The target was a GIY-YIG nuclease family protein from Actinomycetes, possibly a single domain of it. Its site combined arginine-rich helical surfaces with neighbouring loops that carried several aspartates.

The target sequence was: MTPRLLRLRPWLIRALIPTDHIGTYLLYNGDGDLTYVGRSDTDIRRRLIRHSIDRQAEYFTYDIHHSVTSAFDVECALFHLHAGVLSNRLHPDKPDFHQAICIFCSIPQRRSKHS

The starting binder was an antibody Fv: VH: EVQLQQSGPELVQPGASVKISCKTSGYTFTSGSLHWVKQSHGKSLEWIGGIRHYNGKASYKQSFKDKATLTVDKSSSTAYMELNSLTSEDSAVYYCATESGNYWGQGTLVTVSA VL: DILLTQSPAILSVSPGERVSFSCRASQSVKGFLHWFQQRINGSPRLLIEYAIFAESGIPSRFSGSGSGTDFTLTINSVESEDIADYYCQQDRSSPPTFGSGTKLEIK

The two are predicted to dock like this:
Amino acid sequence: MTPRLLRLRPWLIRALIPTDHIGTYLLYNGDGDLTYVGRSDTDIRRRLIRHSIDRQAEYFTYDIHHSVTSAFDVECALFHLHAGVLSNRLHPDKPDFHQAICIFCSIPQRRSKHS
Amino acid sequence: EVQLQQSGPELVQPGASVKISCKTSGYTFTSGSLHWVKQSHGKSLEWIGGIRHYNGKASYKQSFKDKATLTVDKSSSTAYMELNSLTSEDSAVYYCATESGNYWGQGTLVTVSA
Amino acid sequence: DILLTQSPAILSVSPGERVSFSCRASQSVKGFLHWFQQRINGSPRLLIEYAIFAESGIPSRFSGSGSGTDFTLTINSVESEDIADYYCQQDRSSPPTFGSGTKLEIK
Repeated sequence: MTPRLLRLRPWLIRALIPTDHIGTYLLYNGDGDLTYVGRSDTDIRRRLIRHSIDRQAEYFTYDIHHSVTSAFDVECALFHLHAGVLSNRLHPDKPDFHQAICIFCSIPQRRSKHS
Repeated sequence: EVQLQQSGPELVQPGASVKISCKTSGYTFTSGSLHWVKQSHGKSLEWIGGIRHYNGKASYKQSFKDKATLTVDKSSSTAYMELNSLTSEDSAVYYCATESGNYWGQGTLVTVSA
Repeated sequence: DILLTQSPAILSVSPGERVSFSCRASQSVKGFLHWFQQRINGSPRLLIEYAIFAESGIPSRFSGSGSGTDFTLTINSVESEDIADYYCQQDRSSPPTFGSGTKLEIK
């Protein structure tokens, strides 16, 4: 089931998303193509509004997370699933002090050290 | 409801240090950043710095890098700001606030007596 | 640092009058400009975020406008409870900075 794309507009973001919540999100261009994956460990509402004001996309989808580890795991999964089309320059940053590893970096097509 | 409860007023001598606390209640603060703001009498608000609760990583306005130290205690949901080498210019009300700016502590008056 | 200049320092108006607060940035902050109210002995209260969006529970008589360098907060019909200091704040660039404030007085 394809998720419904939301217009990346501050009024809609503010209507749907509470302040001060951890989340992950996907950004889409005007043609509906996925272009960016991201997360916020502090305030996804603020992060999305900043993307909107900077005109970085036309649509988005999002998910609220209850832990930084969960958000990192989902961001990492989405990044690797869509790596061929994303504009992200860098692999998702793991949270500080966490020993979390992006499990998809250990898949054969892009080998990484196992931790 | 979310509340930020700060420690009470401080009267201190020049050269001393003071440590102000900011305890969150009524809401999980594991995902937020906490920011500190100075308000001198008759003057505007000045951002001191901010700290991410989950990892204790702090950032500071350049003018406060040698004045303030921000820390968090995750187990008690309490943030701290320590001000060192106090002078009369440090006499002010100090606030903690969430990154969104929707929740502010009640303020802590610091008075540095001559 | 981005300087926010608020003028005038004091506004004195009668109840029911329309009042406007000016905030000018030393360089463009795009839409990253926020307005706070601070009543006597109170903490700052977020009124308007991102120049134009009123926060939940803010009376409809408050509105914000502007982008870039020139911003306005307007109270359409001032009430006695609006006696306060009003500050603009930007977070386009680090460090975040506040304006000098405008005190609203009711005649």

Heavy-chain residues carry the prefix H: and light-chain residues L:, while target residues have none. Numbering runs sequentially along each chain and follows no antibody scheme. All structures and binding effects here were computed by a prediction model, and none was measured at the bench.

At the start, the light chain faced the helices, from Pro10 to Arg14 and from Arg45 to Asp54. The heavy chain mainly met the loops around Asp20, Thr42 and Asp96. Each mutant was made from, and compared with, the best design so far, called the template.

The first change, L:Glu49→Ile, was predicted to weaken binding greatly. This framework glutamate had lain against Arg14 and formed salt bridges with Arg14 and Arg45. Isoleucine cannot pair with a positive charge, which probably explained why the model could no longer place the antibody reliably.

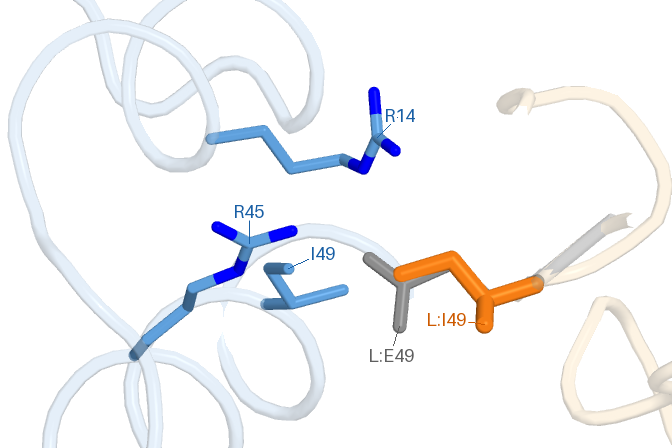
L:Glu49→Ile is laid onto the template's pose near Arg14, Arg45 and Ile49, with the old side chain gray, the new one orange and target residues blue. In every panel, a dashed line is a polar contact in that particular model; only those that persist from model to model count as bonds in the text.

With H:Ser100→Lys, the antibody was far less likely to bind, by the model. The small CDR-H3 serine had rested against Thr19 and hydrogen-bonded to Asp20. Lysine might in principle have paired with that aspartate, but no dependable complex emerged. Perhaps it was too long, or brought its charge too near Arg45 and Arg46.

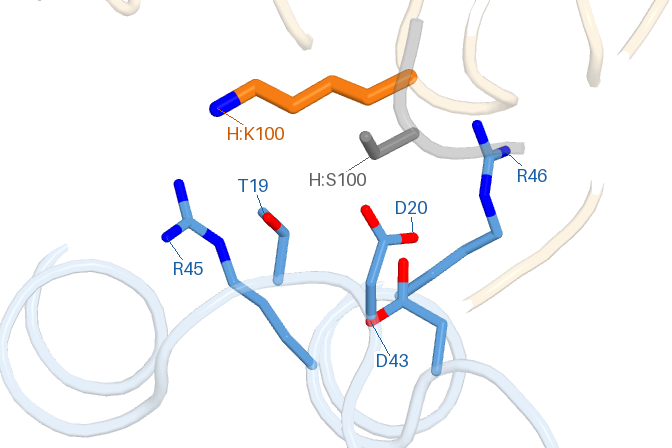
H:Ser100→Lys is shown with Thr19, Asp20, Asp43, Arg45 and Arg46.

L:Gly31→Asp left the modelled interaction about as strong as before. Glycine in CDR-L1 had only grazed Ile53, and aspartate made fuller contact, while H:Asn55 lost touch with Phe97. A carboxylate has little to offer a hydrocarbon side chain, and the template stayed as it was.

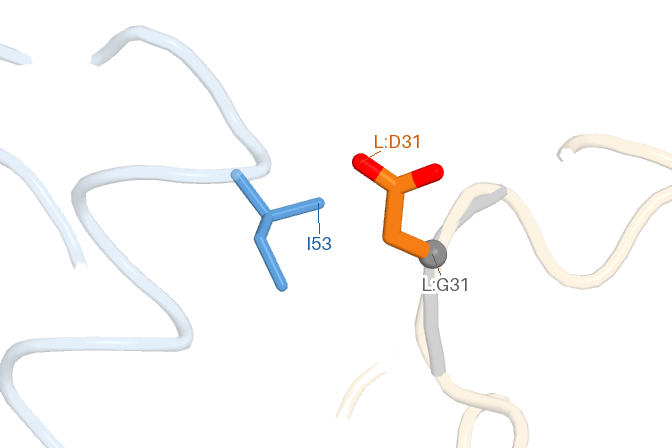
L:Gly31→Asp is shown beside Ile53.

The next mutant combined L:Glu49→Tyr with L:Glu55→Gln and was predicted to bind much more weakly. Both glutamates had formed salt bridges with Arg14, and L:Glu49 with Arg45 as well. With neutral replacements, the model found no convincing arrangement. The changes could not be separated, although the earlier isoleucine suggested that losing L:Glu49 might have been enough.

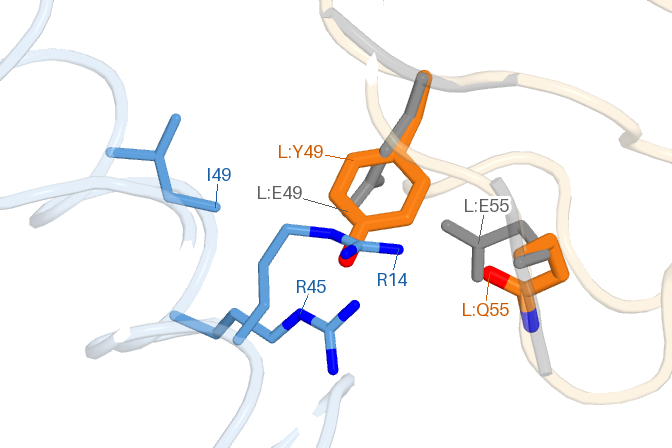
L:Glu49→Tyr and L:Glu55→Gln are laid onto the template's pose near Arg14, Arg45 and Ile49.

H:Glu99→Arg, in CDR-H3, was predicted to strengthen binding. Glutamate had hydrogen-bonded to Thr42 and formed a salt bridge with Arg46. Arginine still lay against Arg46, but now with like charges close together. The hydrogen bonds from H:Ser100 to Asp20 and from the L:Ala54 backbone to Arg14 also disappeared, as did the packing of L:Glu49 against Arg14. These contacts did not explain the gain. This mutant became the template.

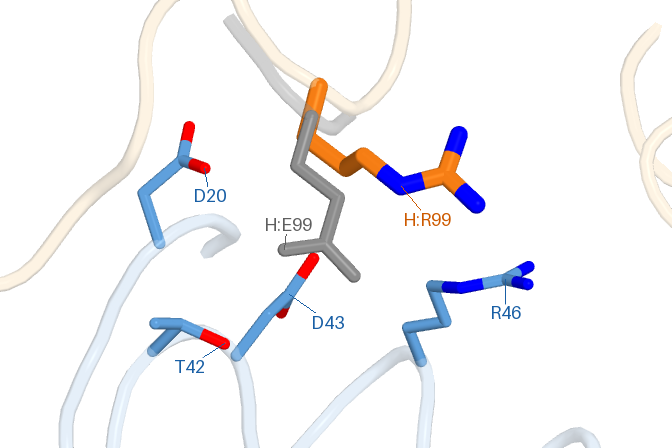
H:Glu99→Arg is shown among Asp20, Thr42, Asp43 and Arg46.

Making H:Thr30→Asp and H:Thr98→Leu together was expected to hurt binding. Position 30 in CDR-H1 had no lasting contact with the target before or after, and position 98 in CDR-H3 only skimmed Asp20 with either side chain. An effect on loop shape was possible, but the contacts gave no reason for the loss.

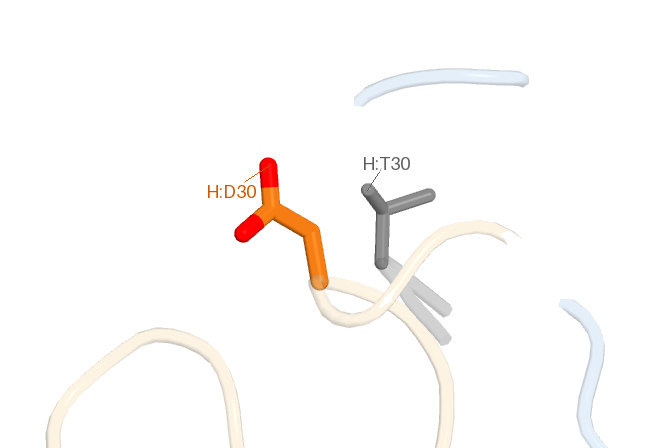
H:Thr30→Asp is shown with no target residue near enough to draw.

Predicted binding was essentially unchanged by L:Glu55→Asp. The shorter CDR-L2 side chain kept its charge but gave up the salt bridge and scarcely reached Arg14. Meanwhile, L:Glu49 settled against that arginine again and the L:Ala54 backbone regained its hydrogen bond, perhaps in compensation. The template kept its glutamate.

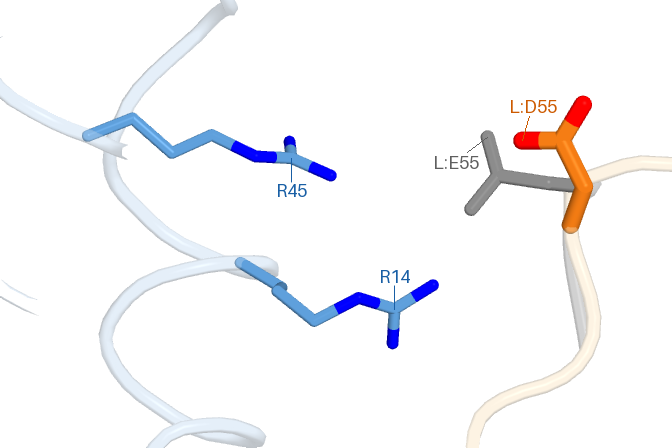
L:Glu55→Asp is shown with Arg14 and Arg45.

L:Asp91→Gly made the modelled interaction far weaker. This CDR-L3 aspartate had formed a salt bridge with Arg46 and a backbone hydrogen bond to Arg50, and the mutant could not be docked with any certainty. Glycine removed the charge and may also have loosened the loop. With H:Glu99 already replaced, Arg46 had probably come to depend on this acidic partner.

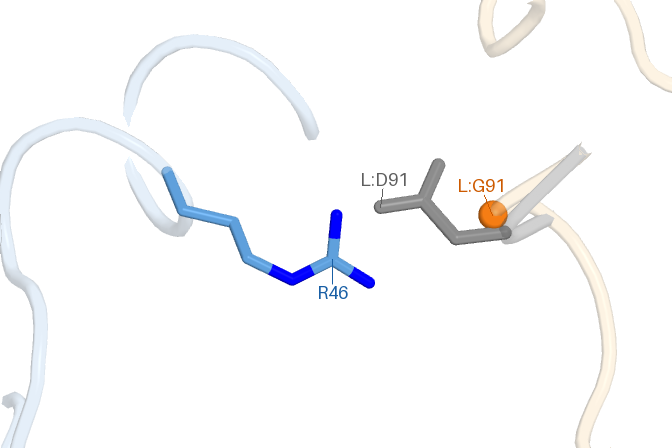
L:Asp91→Gly is laid onto the template's pose beside Arg46.

A mutant carrying H:Ser33→Glu and L:Phe53→Tyr was predicted to bind more tightly. In CDR-H1, serine had just brushed Asp20, whereas the longer glutamate lay against Thr42. In CDR-L2, tyrosine preserved the aromatic contact with Pro10, Trp11 and Arg14. Elsewhere, H:Asn55 gained a hydrogen bond to the Asp96 backbone, H:Asn102 gained one to Thr19, and L:Glu49 drew up against Arg14. The fit seemed to improve across both chains, though neither change could be credited alone. Both entered the template, joining H:Arg99.

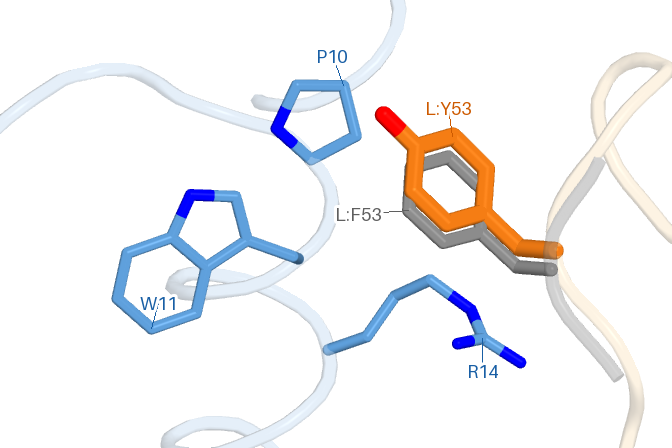
L:Phe53→Tyr is shown against Pro10, Trp11 and Arg14.

Pairing H:Asn55→Tyr with L:Arg92→Asp made no real difference to predicted binding. The CDR-H2 tyrosine traded asparagine's bond to the Asp96 backbone for a hydrogen bond to Asp41 and contact with Asp41, Pro95, Asp96 and Phe97. In CDR-L3, aspartate replaced a like-charge encounter with Arg50 by a salt bridge and a backbone hydrogen bond. H:Tyr27 also bonded to Asp20. However, H:Tyr54 left Asp41 and the positive L:Lys30 came close to Arg50, so gains and losses may have cancelled. Neither change was kept.

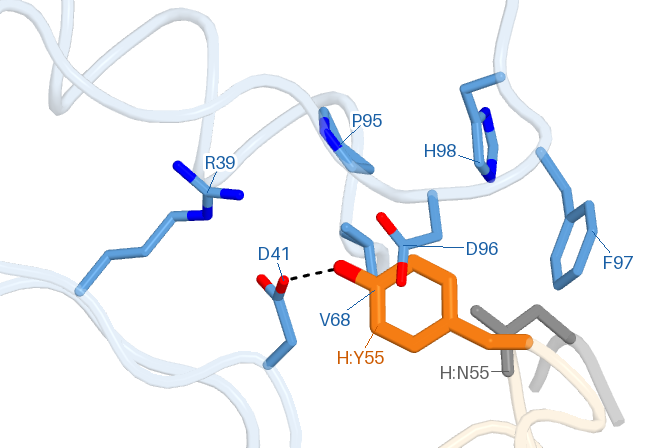
H:Asn55→Tyr is shown with Asp41, Val68, Pro95, Asp96 and Phe97.

With H:Tyr54→His and L:Ala54→Leu, the antibody was about as likely to bind as the template, by the model. Histidine, another flat ring, kept tyrosine's contacts with Asp41 and Val68. Leucine lost alanine's backbone hydrogen bond to Arg14 and made only glancing contact there. H:Tyr27 gained a bond to Asp20 while H:Asn55 lost its bond to Asp96, and the template was retained.

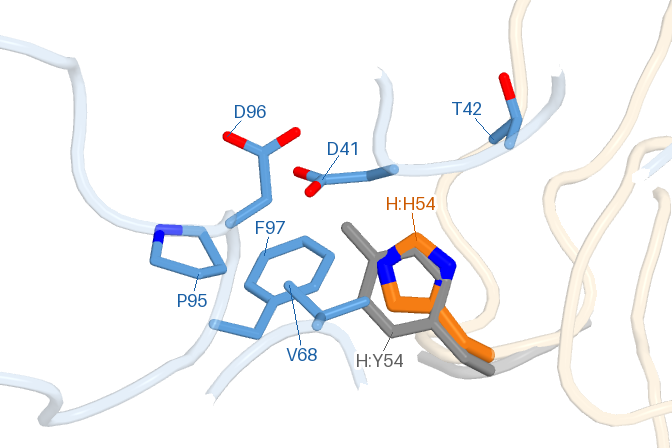
H:Tyr54→His is shown with Asp41, Thr42, Val68 and Asp96.

H:Asn102→Asp was predicted to weaken binding. The CDR-H3 asparagine had hydrogen-bonded to Thr19, which aspartate hardly reached. Asparagine can donate a hydrogen bond whereas a carboxylate only accepts, and a negative charge may also have been unwelcome so near Asp20. The bonds from H:Asn55 to Asp96 and from L:Ala54 to Arg14 went too, although the previous mutant had lost them without a net cost.

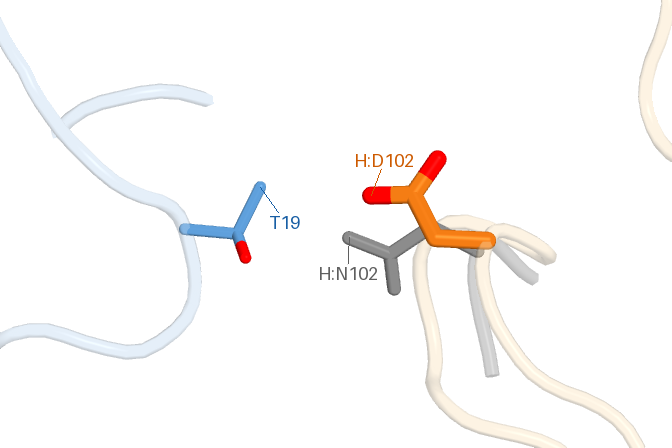
H:Asn102→Asp is shown beside Thr19.

On its own, H:Asn55→Tyr left predicted binding much the same. The ring spread across Val68, Pro95, Asp96 and Phe97, but the hydrogen bond to the Asp96 backbone was gone and H:Tyr54 again parted from Asp41. Broader contact apparently just replaced what was lost, so the asparagine stayed.

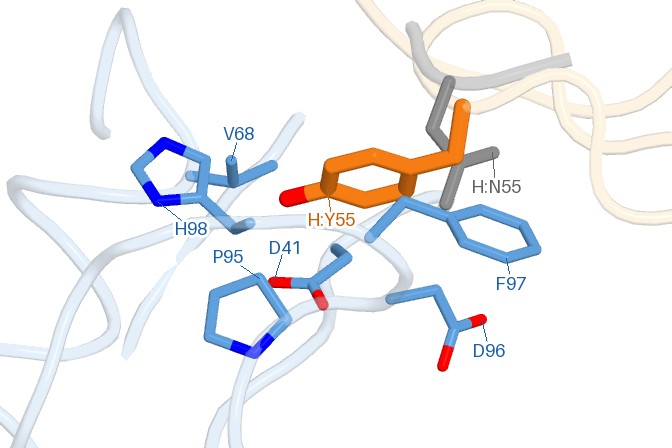
H:Asn55→Tyr is shown among Asp41, Val68, Pro95, Asp96 and Phe97.

The modelled interaction got weaker with H:Glu33→Pro and L:Gly31→Leu. Proline still met Thr42, and leucine made fuller contact with Ile53 than glycine had. H:Arg99 gained a hydrogen bond to Thr42, and the L:Arg92 backbone gained one to Arg50. Yet H:Tyr54 lost Asp41, H:Lys57 no longer lay against Asp96, and H:Asn102 lost its bond to Thr19. The rigid proline may have disturbed the heavy-chain loops, but a cost from leucine could not be excluded.

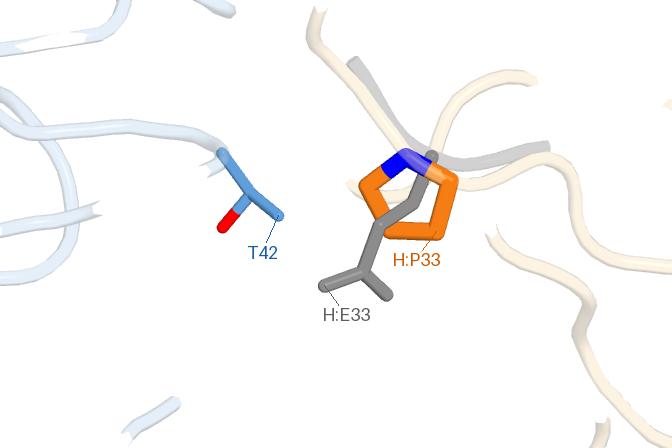
H:Glu33→Pro is shown beside Thr42.

L:Arg92→Glu was expected neither to help nor to hurt. It removed the positive charge facing Arg50 and brought a backbone hydrogen bond to that residue, but the glutamate formed no salt bridge. The original repulsion had apparently cost little.

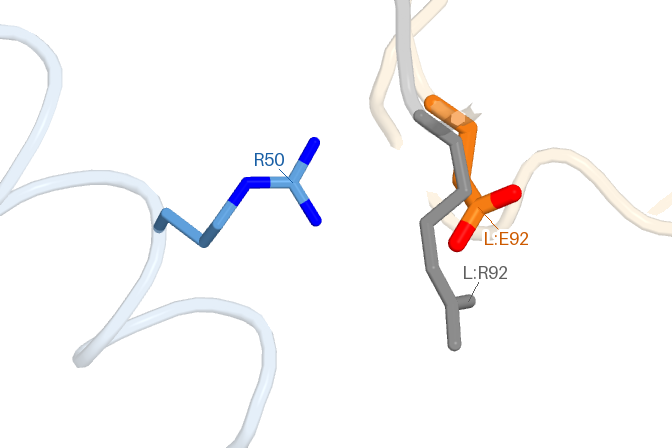
L:Arg92→Glu is shown next to Arg50.

The shorter acid, L:Arg92→Asp, now tried alone, also left predicted binding about level. Aspartate made both the backbone hydrogen bond and a salt bridge with Arg50. At the same time, L:Lys30 approached that arginine, and the bonds from H:Asn55 to Asp96 and from H:Asn102 to Thr19 were lost. A good local charge pair brought no overall gain, and L:Arg92 remained.

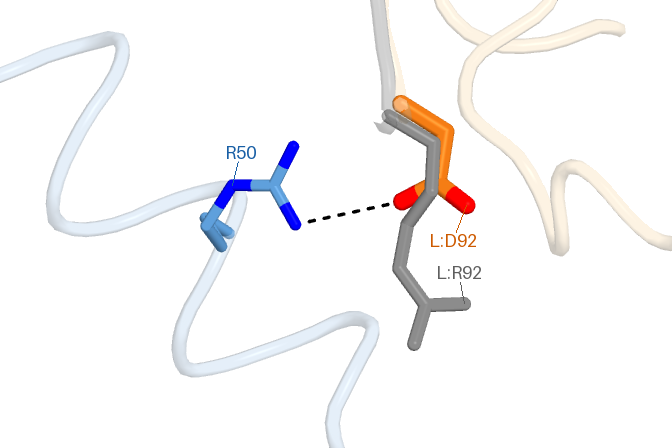
L:Arg92→Asp is shown next to Arg50.

After L:Tyr50→Asn, the antibody was predicted to bind far more weakly. The CDR-L2 tyrosine had covered Ile49 and Ile53, and the small polar asparagine scarcely met either. H:Ser100 gained contact with Thr19 and the L:Arg92 backbone bonded to Arg50, but H:Arg52 and H:Asn55 lost their bonds to Asp96, and H:Tyr54 left Asp41. Uncovering the hydrophobic patch seemed to unsettle even distant parts of the interface.

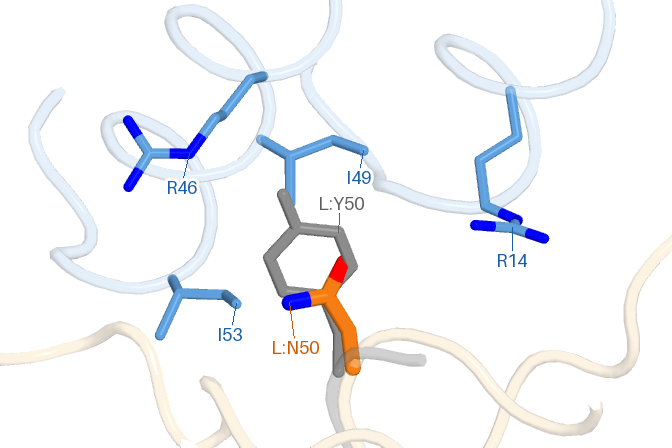
L:Tyr50→Asn is shown with Arg14, Arg46, Ile49 and Ile53.

H:Gly32→Glu together with L:Glu49→Trp was expected to hurt binding severely. The CDR-H1 glycine had sat at the fringe of Asp20 and Thr42, where glutamate could have caused crowding or repulsion. Tryptophan removed the carboxylate that had paired with Arg14 and Arg45. The model gave no trustworthy complex, as in every mutant lacking L:Glu49, though the heavy-chain change may have contributed.

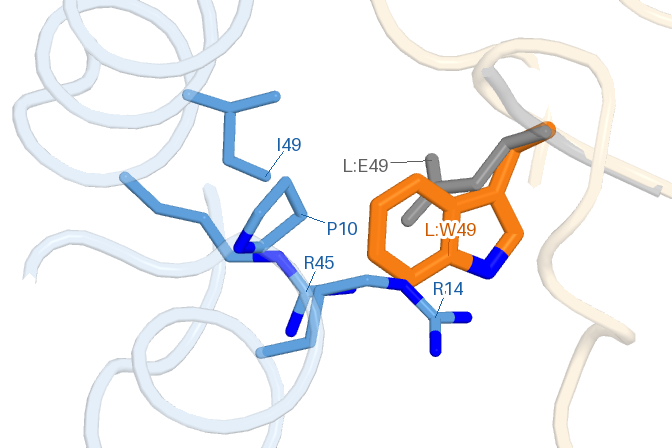
L:Glu49→Trp is laid onto the template's pose near Pro10, Arg14, Arg45 and Ile49.

The best design overall therefore carried H:Glu99→Arg, H:Ser33→Glu and L:Phe53→Tyr. It was predicted to bind much more tightly than the starting antibody, although the model was only moderately confident of its interface.

Its sequence was: VH: EVQLQQSGPELVQPGASVKISCKTSGYTFTSGELHWVKQSHGKSLEWIGGIRHYNGKASYKQSFKDKATLTVDKSSSTAYMELNSLTSEDSAVYYCATRSGNYWGQGTLVTVSA VL: DILLTQSPAILSVSPGERVSFSCRASQSVKGFLHWFQQRINGSPRLLIEYAIYAESGIPSRFSGSGSGTDFTLTINSVESEDIADYYCQQDRSSPPTFGSGTKLEIK

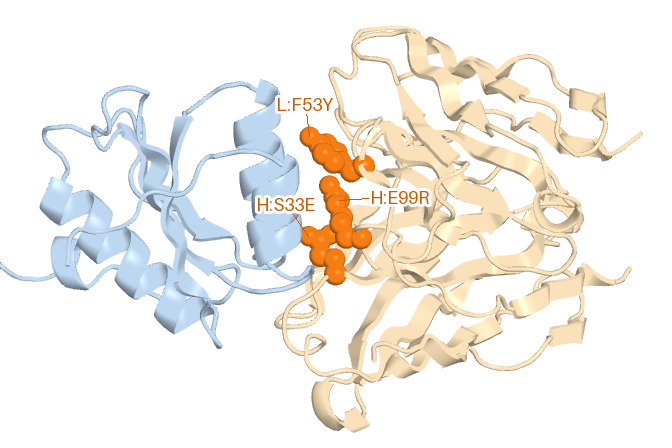
The final complex is shown with the target pale blue, the binder pale orange and the side chains that differ from the start as orange spheres.

Taken together, the predictions favored a light chain that answered the target's helices with acids and aromatic rings. They favored glutamate at L:49 for Arg14 and Arg45, aspartate at L:91 for Arg46, and tyrosine at L:50 over Ile49 and Ile53. An aromatic ring at L:53 lay against Pro10, Trp11 and Arg14 throughout. On the heavy chain, they favored a small serine at H:100 and a neutral hydrogen-bond donor at H:102 near Thr19. Arginine was preferred at H:99, for reasons the contacts left open, and glutamate at H:33 helped in combination with tyrosine at L:53.

The predictions argued against neutralizing L:49 or L:91, putting a small polar residue at L:50, or placing lysine at H:100 or aspartate at H:102. The pairs H:Asp30 with H:Leu98 and H:Pro33 with L:Leu31 were also disfavored. Added contact at H:55 or a reversed charge at L:92 was tolerated but brought no predicted gain, so a new contact had to be weighed against what shifted elsewhere in the interface.